The starting design is a 124-residue nanobody, modelled against a phosphoesterase from Clostridia (possibly one domain of it).

Target: MKLCILSDSHGNEHLVETILMHEQPDMALFLGDGIRDILYTAERLGIPYFALAGNCDIMASAPHERLLILDQKRILMTHGHAYRVKDGLSRLKEYAVQQRADIVLYGHTHLAYAEWYDGCLYLCPGSADRRGSSYALLTLQDGAVRYDFHTME

Starting nanobody: QVKLEESGGGLVQAGGSLRLSCAASERKVIRYAMAWFRQAPGAEREFVAVIDWSGKETYYADSVKGRFTISRDNAKVTVYLQMNNLKREDTAVYFCAVSLHPYVVVFESDYAYWGQGTQVTVSS

Computed backbone of the complex, before any changes:
């Protein structure tokens, strides 16, 4: 299963569309701050998706975090601002342990980053806006988890 | 307009079993994940179990894993919760819920339709 991980597009719907058309993922996961950039686009392309509202998504009805199960993996999605991820991951890690997450996807920092901590993957795709055009691919297969970072010009 | 009706609750002795059922009024719900939540007196509502649209993927709260089994019958538009080896801490109102997603989701905020609940009371 190939997942496209996007965040912080801040109104760049065209870039989100370009990424999804190029990658043709099995599913898209959007981590907030530009939720409107994926809602219509993913539905038009026929790509299943989950989206969060970020701190900049005023009046959005979507939740600020989700816990979903794909390939028997507990995937915690959060925008990250509630855990002050710009100041480090210690608060997010404490919450993720409580949730017994296998994978934690977060946004907000605009910095593509991944680490393994105590058997859990923590991944931020960066921002899918004009300043970095960053996104991640996450591959789930037979209990294996792999990730890769990409940019789009 | 989607109505969910739970049944099968009641009083049971510790170590006993109950089977909960939840029937939906509209067939469109067979496309979505179905779940059970519960709420003990004075507590927040908590997740119990979920089954995906196809019936192939299930997920359980740690407190019920190995004792409870969720299943679905899409022909009857019904989700079930088989509860075995019941404990006093399982005493709660049990709610049926239906998501707008076909996949397993755990948080209460992902569920659009809710039943009125059925009481399960486990005595010593």
């Amino acid at each position: 299963m190939k997942l496209c991980i996007l965040s912080d597009s801040h109104g760049n719907e065209h870039l989100v569309e370009t990424i999804l058309m190029h990658e043709q993922p099995d599913m898209a996961l959007f981590l907030g701050d530009g939720i409107r950039d994926i809602l219509y686009t993913a539905e038009r392309l026929g790509i299943p998706y989950f989206a969060l509202a970020g701190n900049c998504d005023i009046m959005a009805s979507a939740p600020h975090e989700r816990l979903l199960i794909l390939d028997q993996k507990r995937i915690l999605m959060t925008h990250g601002h509630a855990y002050r991820v710009k100041d480090g991951l210690s608060r997010l890690k404490e919450y993720a342990v409580q949730q017994r997450a296998d994978i934690v996807l977060y946004g907000h920092t605009h910095l593509a980053y991944a680490e393994w901590y105590d058997g859990c993957l923590y991944l931020c795709p960066g921002s899918a806006d004009r300043r970095g055009s960053s996104y991640a691919l996450l591959t789930l297969q037979d209990g294996a988890v792999r990730y890769d970072f990409h940019t789009m010009e | 307009q989607v109505k969910l009706e739970e049944s099968g609750g009641g009083l049971v002795q510790a170590g006993g079993s109950l089977r909960l059922s939840c029937a939906a009024s509209e067939r469109k719900v067979i496309r979505y994940a179905m779940a059970w939540f519960r709420q003990a007196p004075g507590a927040e509502r908590e997740f119990v179990a979920v089954i995906d649209w196809s019936g192939k993927e299930t997920y359980y709260a740690d407190s019920v894993k190995g004792r409870f089994t969720i299943s679905r019958d899409n022909a009857k538009v019904t989700v079930y919760l088989q509860m075995n080896n019941l404990k006093r801490e399982d005493t709660a109102v049990y709610f049926c819920a239906v998501s707008l997603h076909p996949y397993v989701v755990v948080f209460e905020s992902d569920y659009a339709y809710w039943g009125q609940g059925t009481q399960v009371t486990v005595s010593s």

Numbering runs sequentially along each chain, not by an antibody scheme. Every structure and outcome here, however believable, is computed rather than measured.

The nanobody's CDR3 loop lies along a target strand, where its V104 and V106 form backbone hydrogen bonds with the target's I69 and L67. Also in CDR3, H101, Y103 and V105 rest against target F50, F107 sits among target E65, R66, L67, L76 and Q99, and H101 and D110 both bond to target R66. In CDR2, E57 hydrogen-bonds to target Q72, and Y59 leans on target I69 and R74. Framework residue D62 forms a salt bridge with target R100.

Every swap is in the nanobody, and each design is built on, and compared with, the best design so far.

## Design 1

What does H101E do in CDR3?

Prediction: The design ranks lower and is dropped. Histidine lies against target F50 and hydrogen-bonds to R66, whereas the glutamate variant cannot be placed reliably. An acid might seem a natural partner for arginine, but it probably suits the neighbouring aromatic ring poorly.

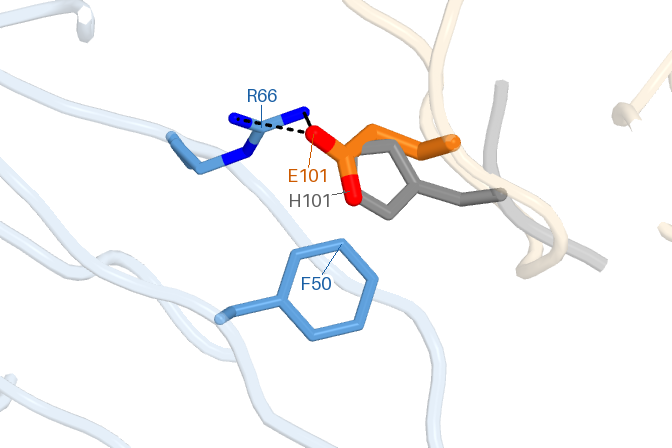
H101E beside target F50 and R66, with the old side chain gray, the new one orange and target residues blue. Dashes in these pictures mark polar contacts in a single prediction; the text counts only contacts that most of the models share.

## Design 2

How does the nanobody fare with V105A in CDR3?

Prediction: It ranks lower, so the starting design stays. Valine touches target F50, and with alanine no dependable binding position emerges. Losing two methyl groups may remove support that this version of the loop needs.

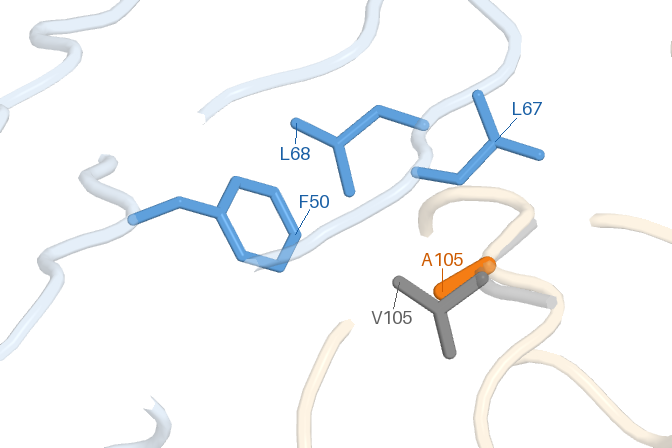
V105A with target F50, L67 and L68.

## Design 3

What follows from pairing V106L and D110E in CDR3?

Prediction: This design ranks far higher, and both swaps carry forward. L106 keeps valine's backbone bond to target L67 and its contacts with L67 and I69. E110 keeps the salt bridge to target R66 and now also lies against that residue. An extra carbon at each position may improve the fit, but neither swap can be credited alone.

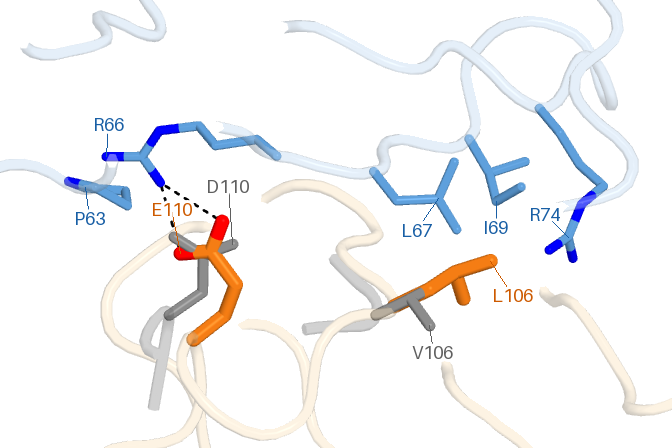
V106L and D110E with target P63, R66, L67, I69 and R74.

## Design 4

How do E57G in CDR2 and L106K in CDR3 work together?

Prediction: The pair ranks far lower and is discarded. The modelled arrangement becomes uncertain. Glycine has no side chain to replace E57's hydrogen bonds to target Q72, and lysine brings a charge to the site beside nonpolar L67 and I69. Either could be responsible.

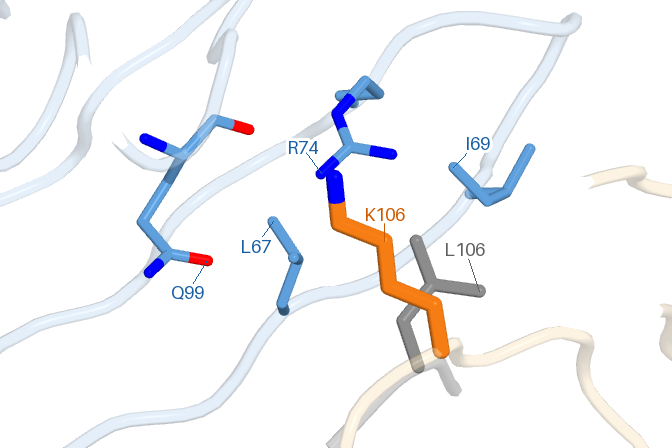
L106K, laid onto the earlier design's pose, with target L67, I69, R74 and Q99.

## Design 5

What about E57H in CDR2 with F107N in CDR3?

Prediction: Far lower is where this design ranks, and neither swap stays. No clear complex emerges. Small, polar asparagine probably cannot cover target E65, R66, L67 and Q99 as phenylalanine does, though histidine may also disturb the bonds to Q72.

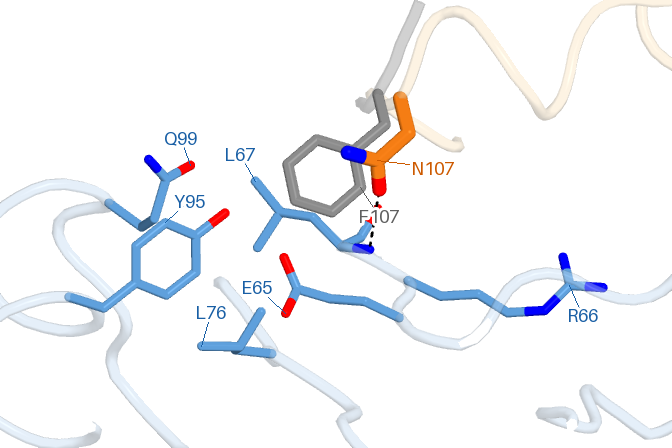
F107N among target E65, R66, L67, L76, Y95 and Q99.

## Design 6

Where do V104M and F107L, both in CDR3, leave the design?

Prediction: It ranks higher and becomes the best design so far. M104 retains valine's backbone bond and contact with target I69. L107 still meets target E65, R66 and L67 but no longer Q99, and the nanobody's E57 loses its bond to Q72. These contacts do not explain the gain, though flexible methionine may fit I69 more closely.

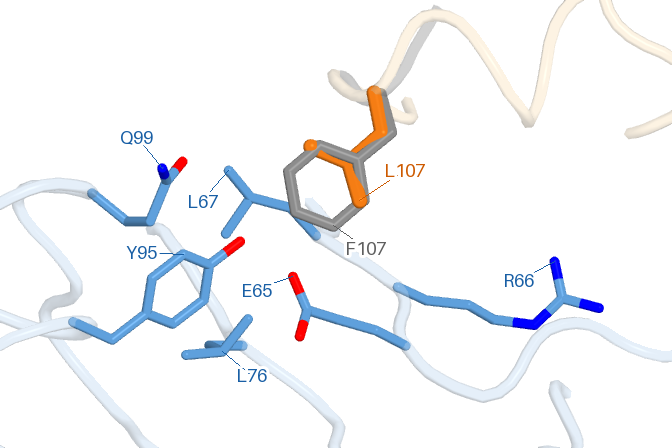
F107L among target E65, R66, L67, L76, Y95 and Q99.

## Design 7

What is the effect of H101F in CDR3?

Prediction: The variant ranks lower, so histidine stays. Phenylalanine touches target F50 and R66 but cannot form histidine's hydrogen bond to R66. Together with H101E, this suggests that the site suits a compact ring with some polarity.

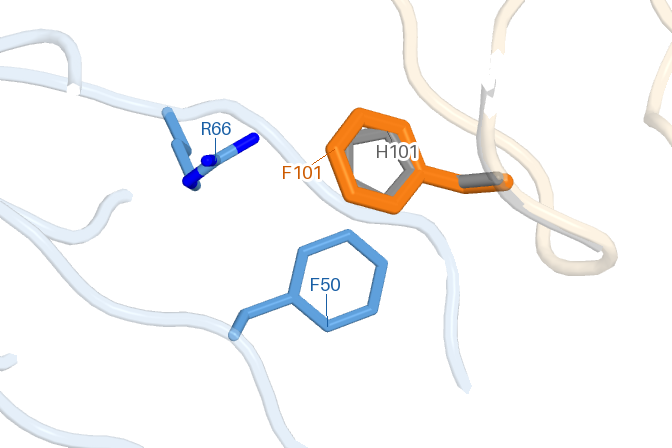
H101F beside target F50 and R66.

## Design 8

What happens when CDR3 takes both M104I and V105K?

Prediction: The result ranks far lower and is set aside. M104 and V105 meet target I69 and F50, but the variant has no trustworthy placement. Lysine's charge may be unwelcome on this nonpolar surface, or branched isoleucine may fit poorly; the two effects cannot be separated.

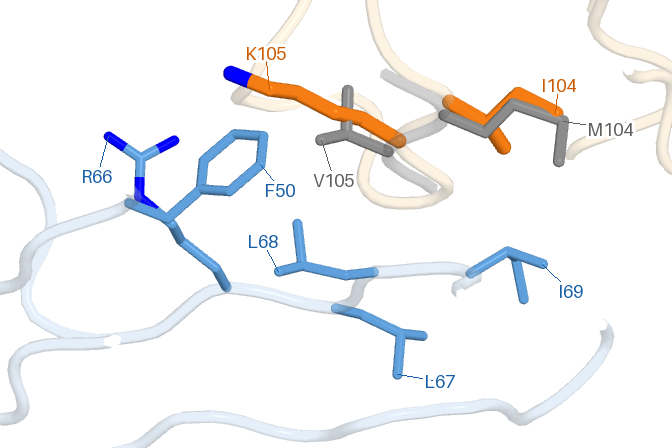
M104I and V105K with target F50, R66, L67, L68 and I69.

## Design 9

How does M104F in CDR3 compare?

Prediction: It ranks far lower, and methionine remains. Where M104 holds a backbone bond to target I69, phenylalanine leaves the whole arrangement in doubt. Both are hydrophobic, so the ring's rigid shape is the likelier obstacle.

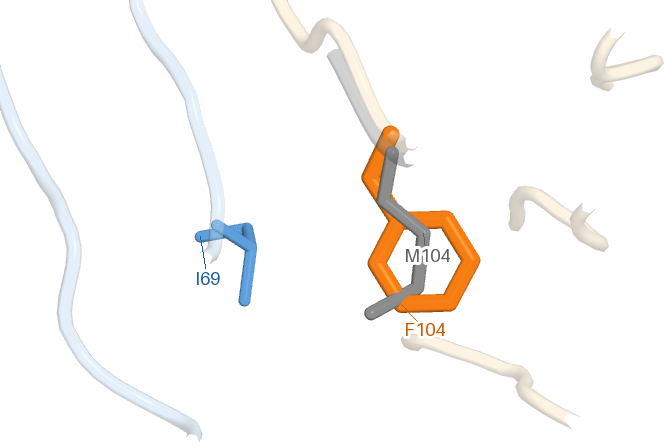
M104F beside target I69.

## Design 10

What comes of T58G in CDR2?

Prediction: The design ranks about level with the best design so far and is not adopted. T58 hydrogen-bonds to target Q72 through its backbone, while glycine only brushes that residue. Neither this bond nor the threonine side chain appears to matter much here.

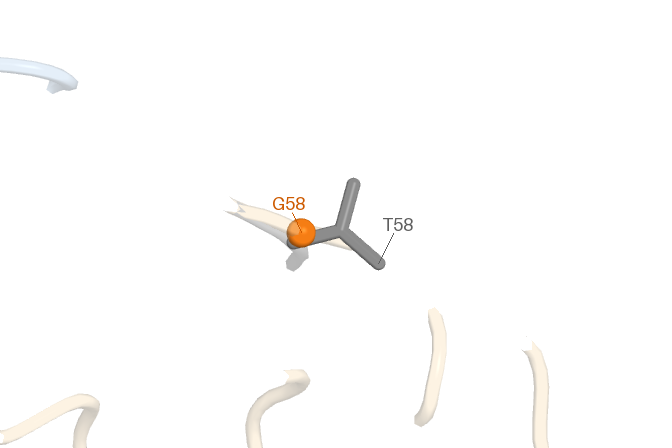
T58G, with no target residue close enough to be drawn.

## Design 11

What if Y59L in CDR2 accompanies L106S in CDR3?

Prediction: Together they rank far lower, and both are dropped. The binding position is unresolved. Y59 lies against target I69 and R74, and L106 against L67 and I69, so shrinking both plausibly uncovers I69 from two sides.

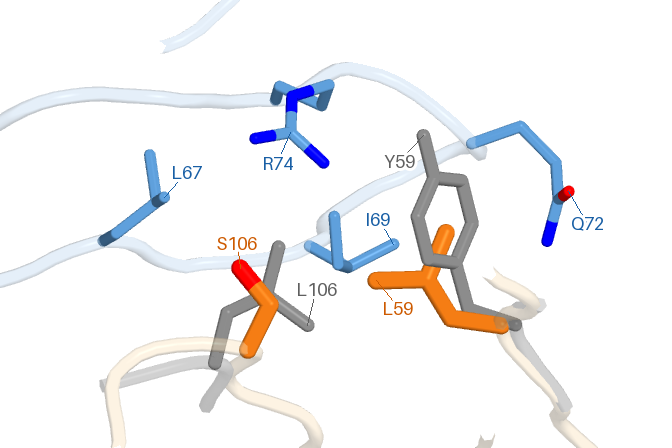
Y59L and L106S, laid onto the earlier design's pose, with target L67, I69, Q72 and R74.

## Design 12

How does L107E play out in CDR3?

Prediction: This swap ranks far lower and is not kept. Leucine nestles against target E65, R66 and L67, but the glutamate variant cannot be positioned with any certainty. Although R66 offers a positive charge, an acid here would probably be partly buried and close to the like charge of E65.

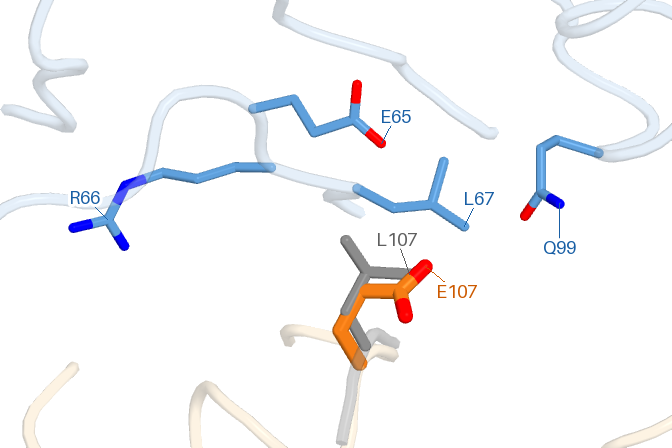
L107E with target E65, R66, L67 and Q99.

## Design 13

What does V105A do in a CDR3 that now carries M104, L106, L107 and E110?

Prediction: Here it ranks higher and carries forward. Alanine gives up valine's contact with target F50 and only grazes L67 and L68, while the nanobody's H101 loses its bond to R66. These losses do not account for the gain. The same swap ranked lower in design 2, so its effect seems to depend on the surrounding loop.

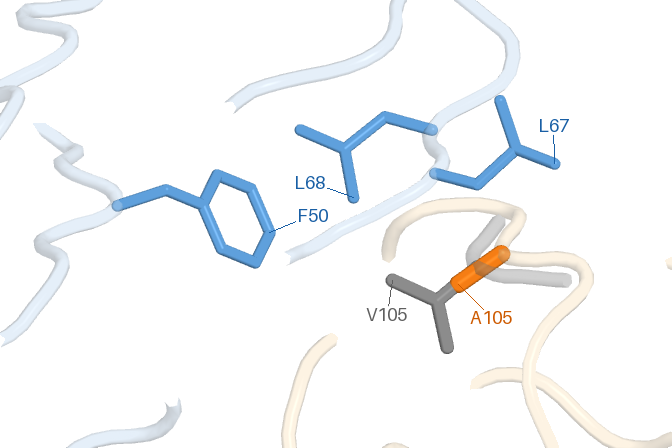
V105A with target F50, L67 and L68.

## Design 14

What does L107F, a return to the starting CDR3 residue, bring?

Prediction: The design ranks higher, and phenylalanine is kept. It retains leucine's contacts with target E65, R66 and L67 and extends to L76 and Q99, while the nanobody's E57 regains its bond to Q72. The larger ring probably fills this site more fully. That hints that V104M drove the gain in design 6, although the loop has since changed.

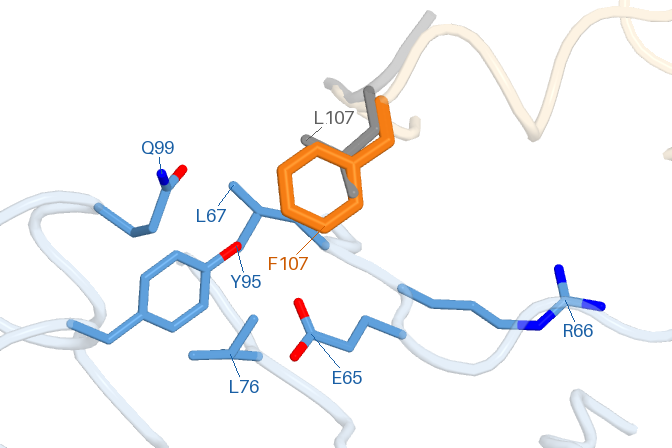
L107F among target E65, R66, L67, L76, Y95 and Q99.

## Design 15

How do the neighbouring CDR2 swaps T58I and Y59L fare?

Prediction: They rank lower and are left behind. I58 loses threonine's backbone bond to target Q72. L59 still touches target I69 but loses tyrosine's contact and hydrogen bond with R74. Elsewhere, the nanobody's E57 releases Q72 and its Y103 gains contact with L70. Since T58G changed little, losing tyrosine is the likelier cost, though it is not tested alone.

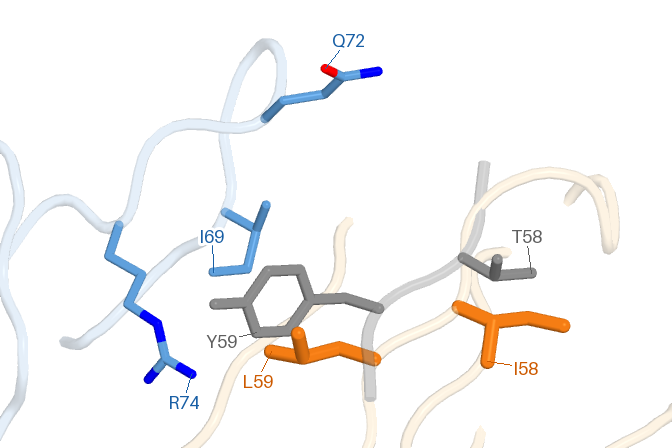
T58I and Y59L with target I69, Q72 and R74.

## Design 16

What is the result of F107G in CDR3?

Prediction: It ranks far lower, so phenylalanine stays. Of the ring's contacts with target E65, R66, L67, L76 and Q99, only a faint touch on L67 remains. Glycine presumably leaves the site empty and may also loosen the loop.

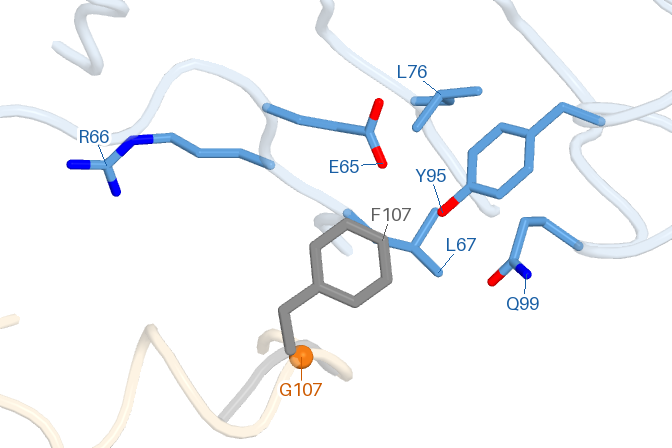
F107G among target E65, R66, L67, L76, Y95 and Q99.

## Design 17

Where does M104W in CDR3 rank?

Prediction: It ranks far lower, and methionine is retained. M104 pairs with target I69, while the tryptophan variant finds no convincing placement. As with phenylalanine, a bulky ring may crowd the target strand and prevent the backbone bond.

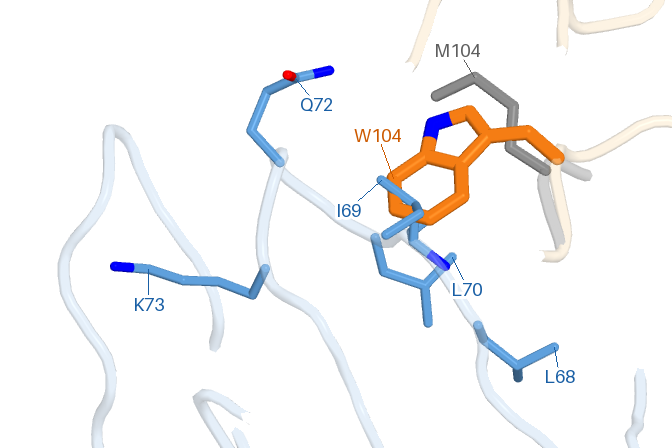
M104W, laid onto the earlier design's pose, with target L68, I69, L70, Q72 and K73.

## What the target favors

The best overall is design 14, which carries V104M, V105A, V106L and D110E. It ranks far higher than the start, and its interface is predicted with confidence.

Final nanobody: QVKLEESGGGLVQAGGSLRLSCAASERKVIRYAMAWFRQAPGAEREFVAVIDWSGKETYYADSVKGRFTISRDNAKVTVYLQMNNLKREDTAVYFCAVSLHPYMALFESEYAYWGQGTQVTVSS

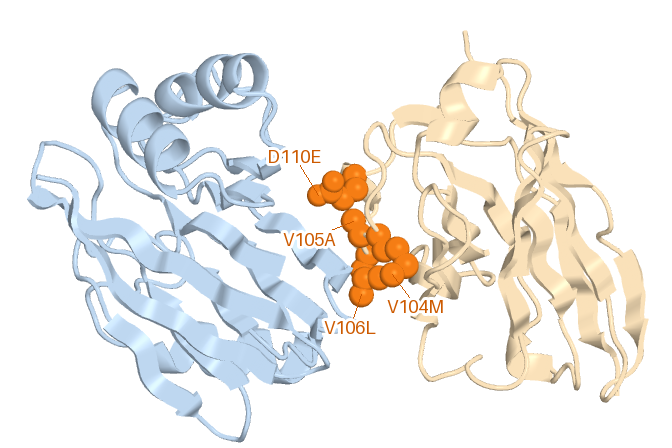
The final complex, with the target pale blue, the nanobody pale orange and side chains that differ from the start as orange spheres.

The predictions favor a CDR3 that pairs its backbone with target I69 and L67 through nonpolar, nonaromatic residues: methionine at 104 and leucine at 106. Position 107 does best with a large hydrophobic side chain, with phenylalanine reaching target L76 and Q99. Alanine is preferred at 105, but only in the remodelled loop.

Around this core, the favored design has histidine at 101 against target F50, glutamate at 110 bridging to R66, and tyrosine at 59 against I69 and R74. Its E57 bonds to target Q72, while position 58 tolerates glycine. Its Y103 (against target M27 and F50) and D62 (paired with R100) are never varied, so their importance is untested.

The predictions disfavor aromatic rings at 104, glycine or glutamate at 107, and glutamate or phenylalanine at 101. Lysine at 105 or 106, serine at 106 and asparagine at 107 also look unsuitable, though each appears only alongside another swap.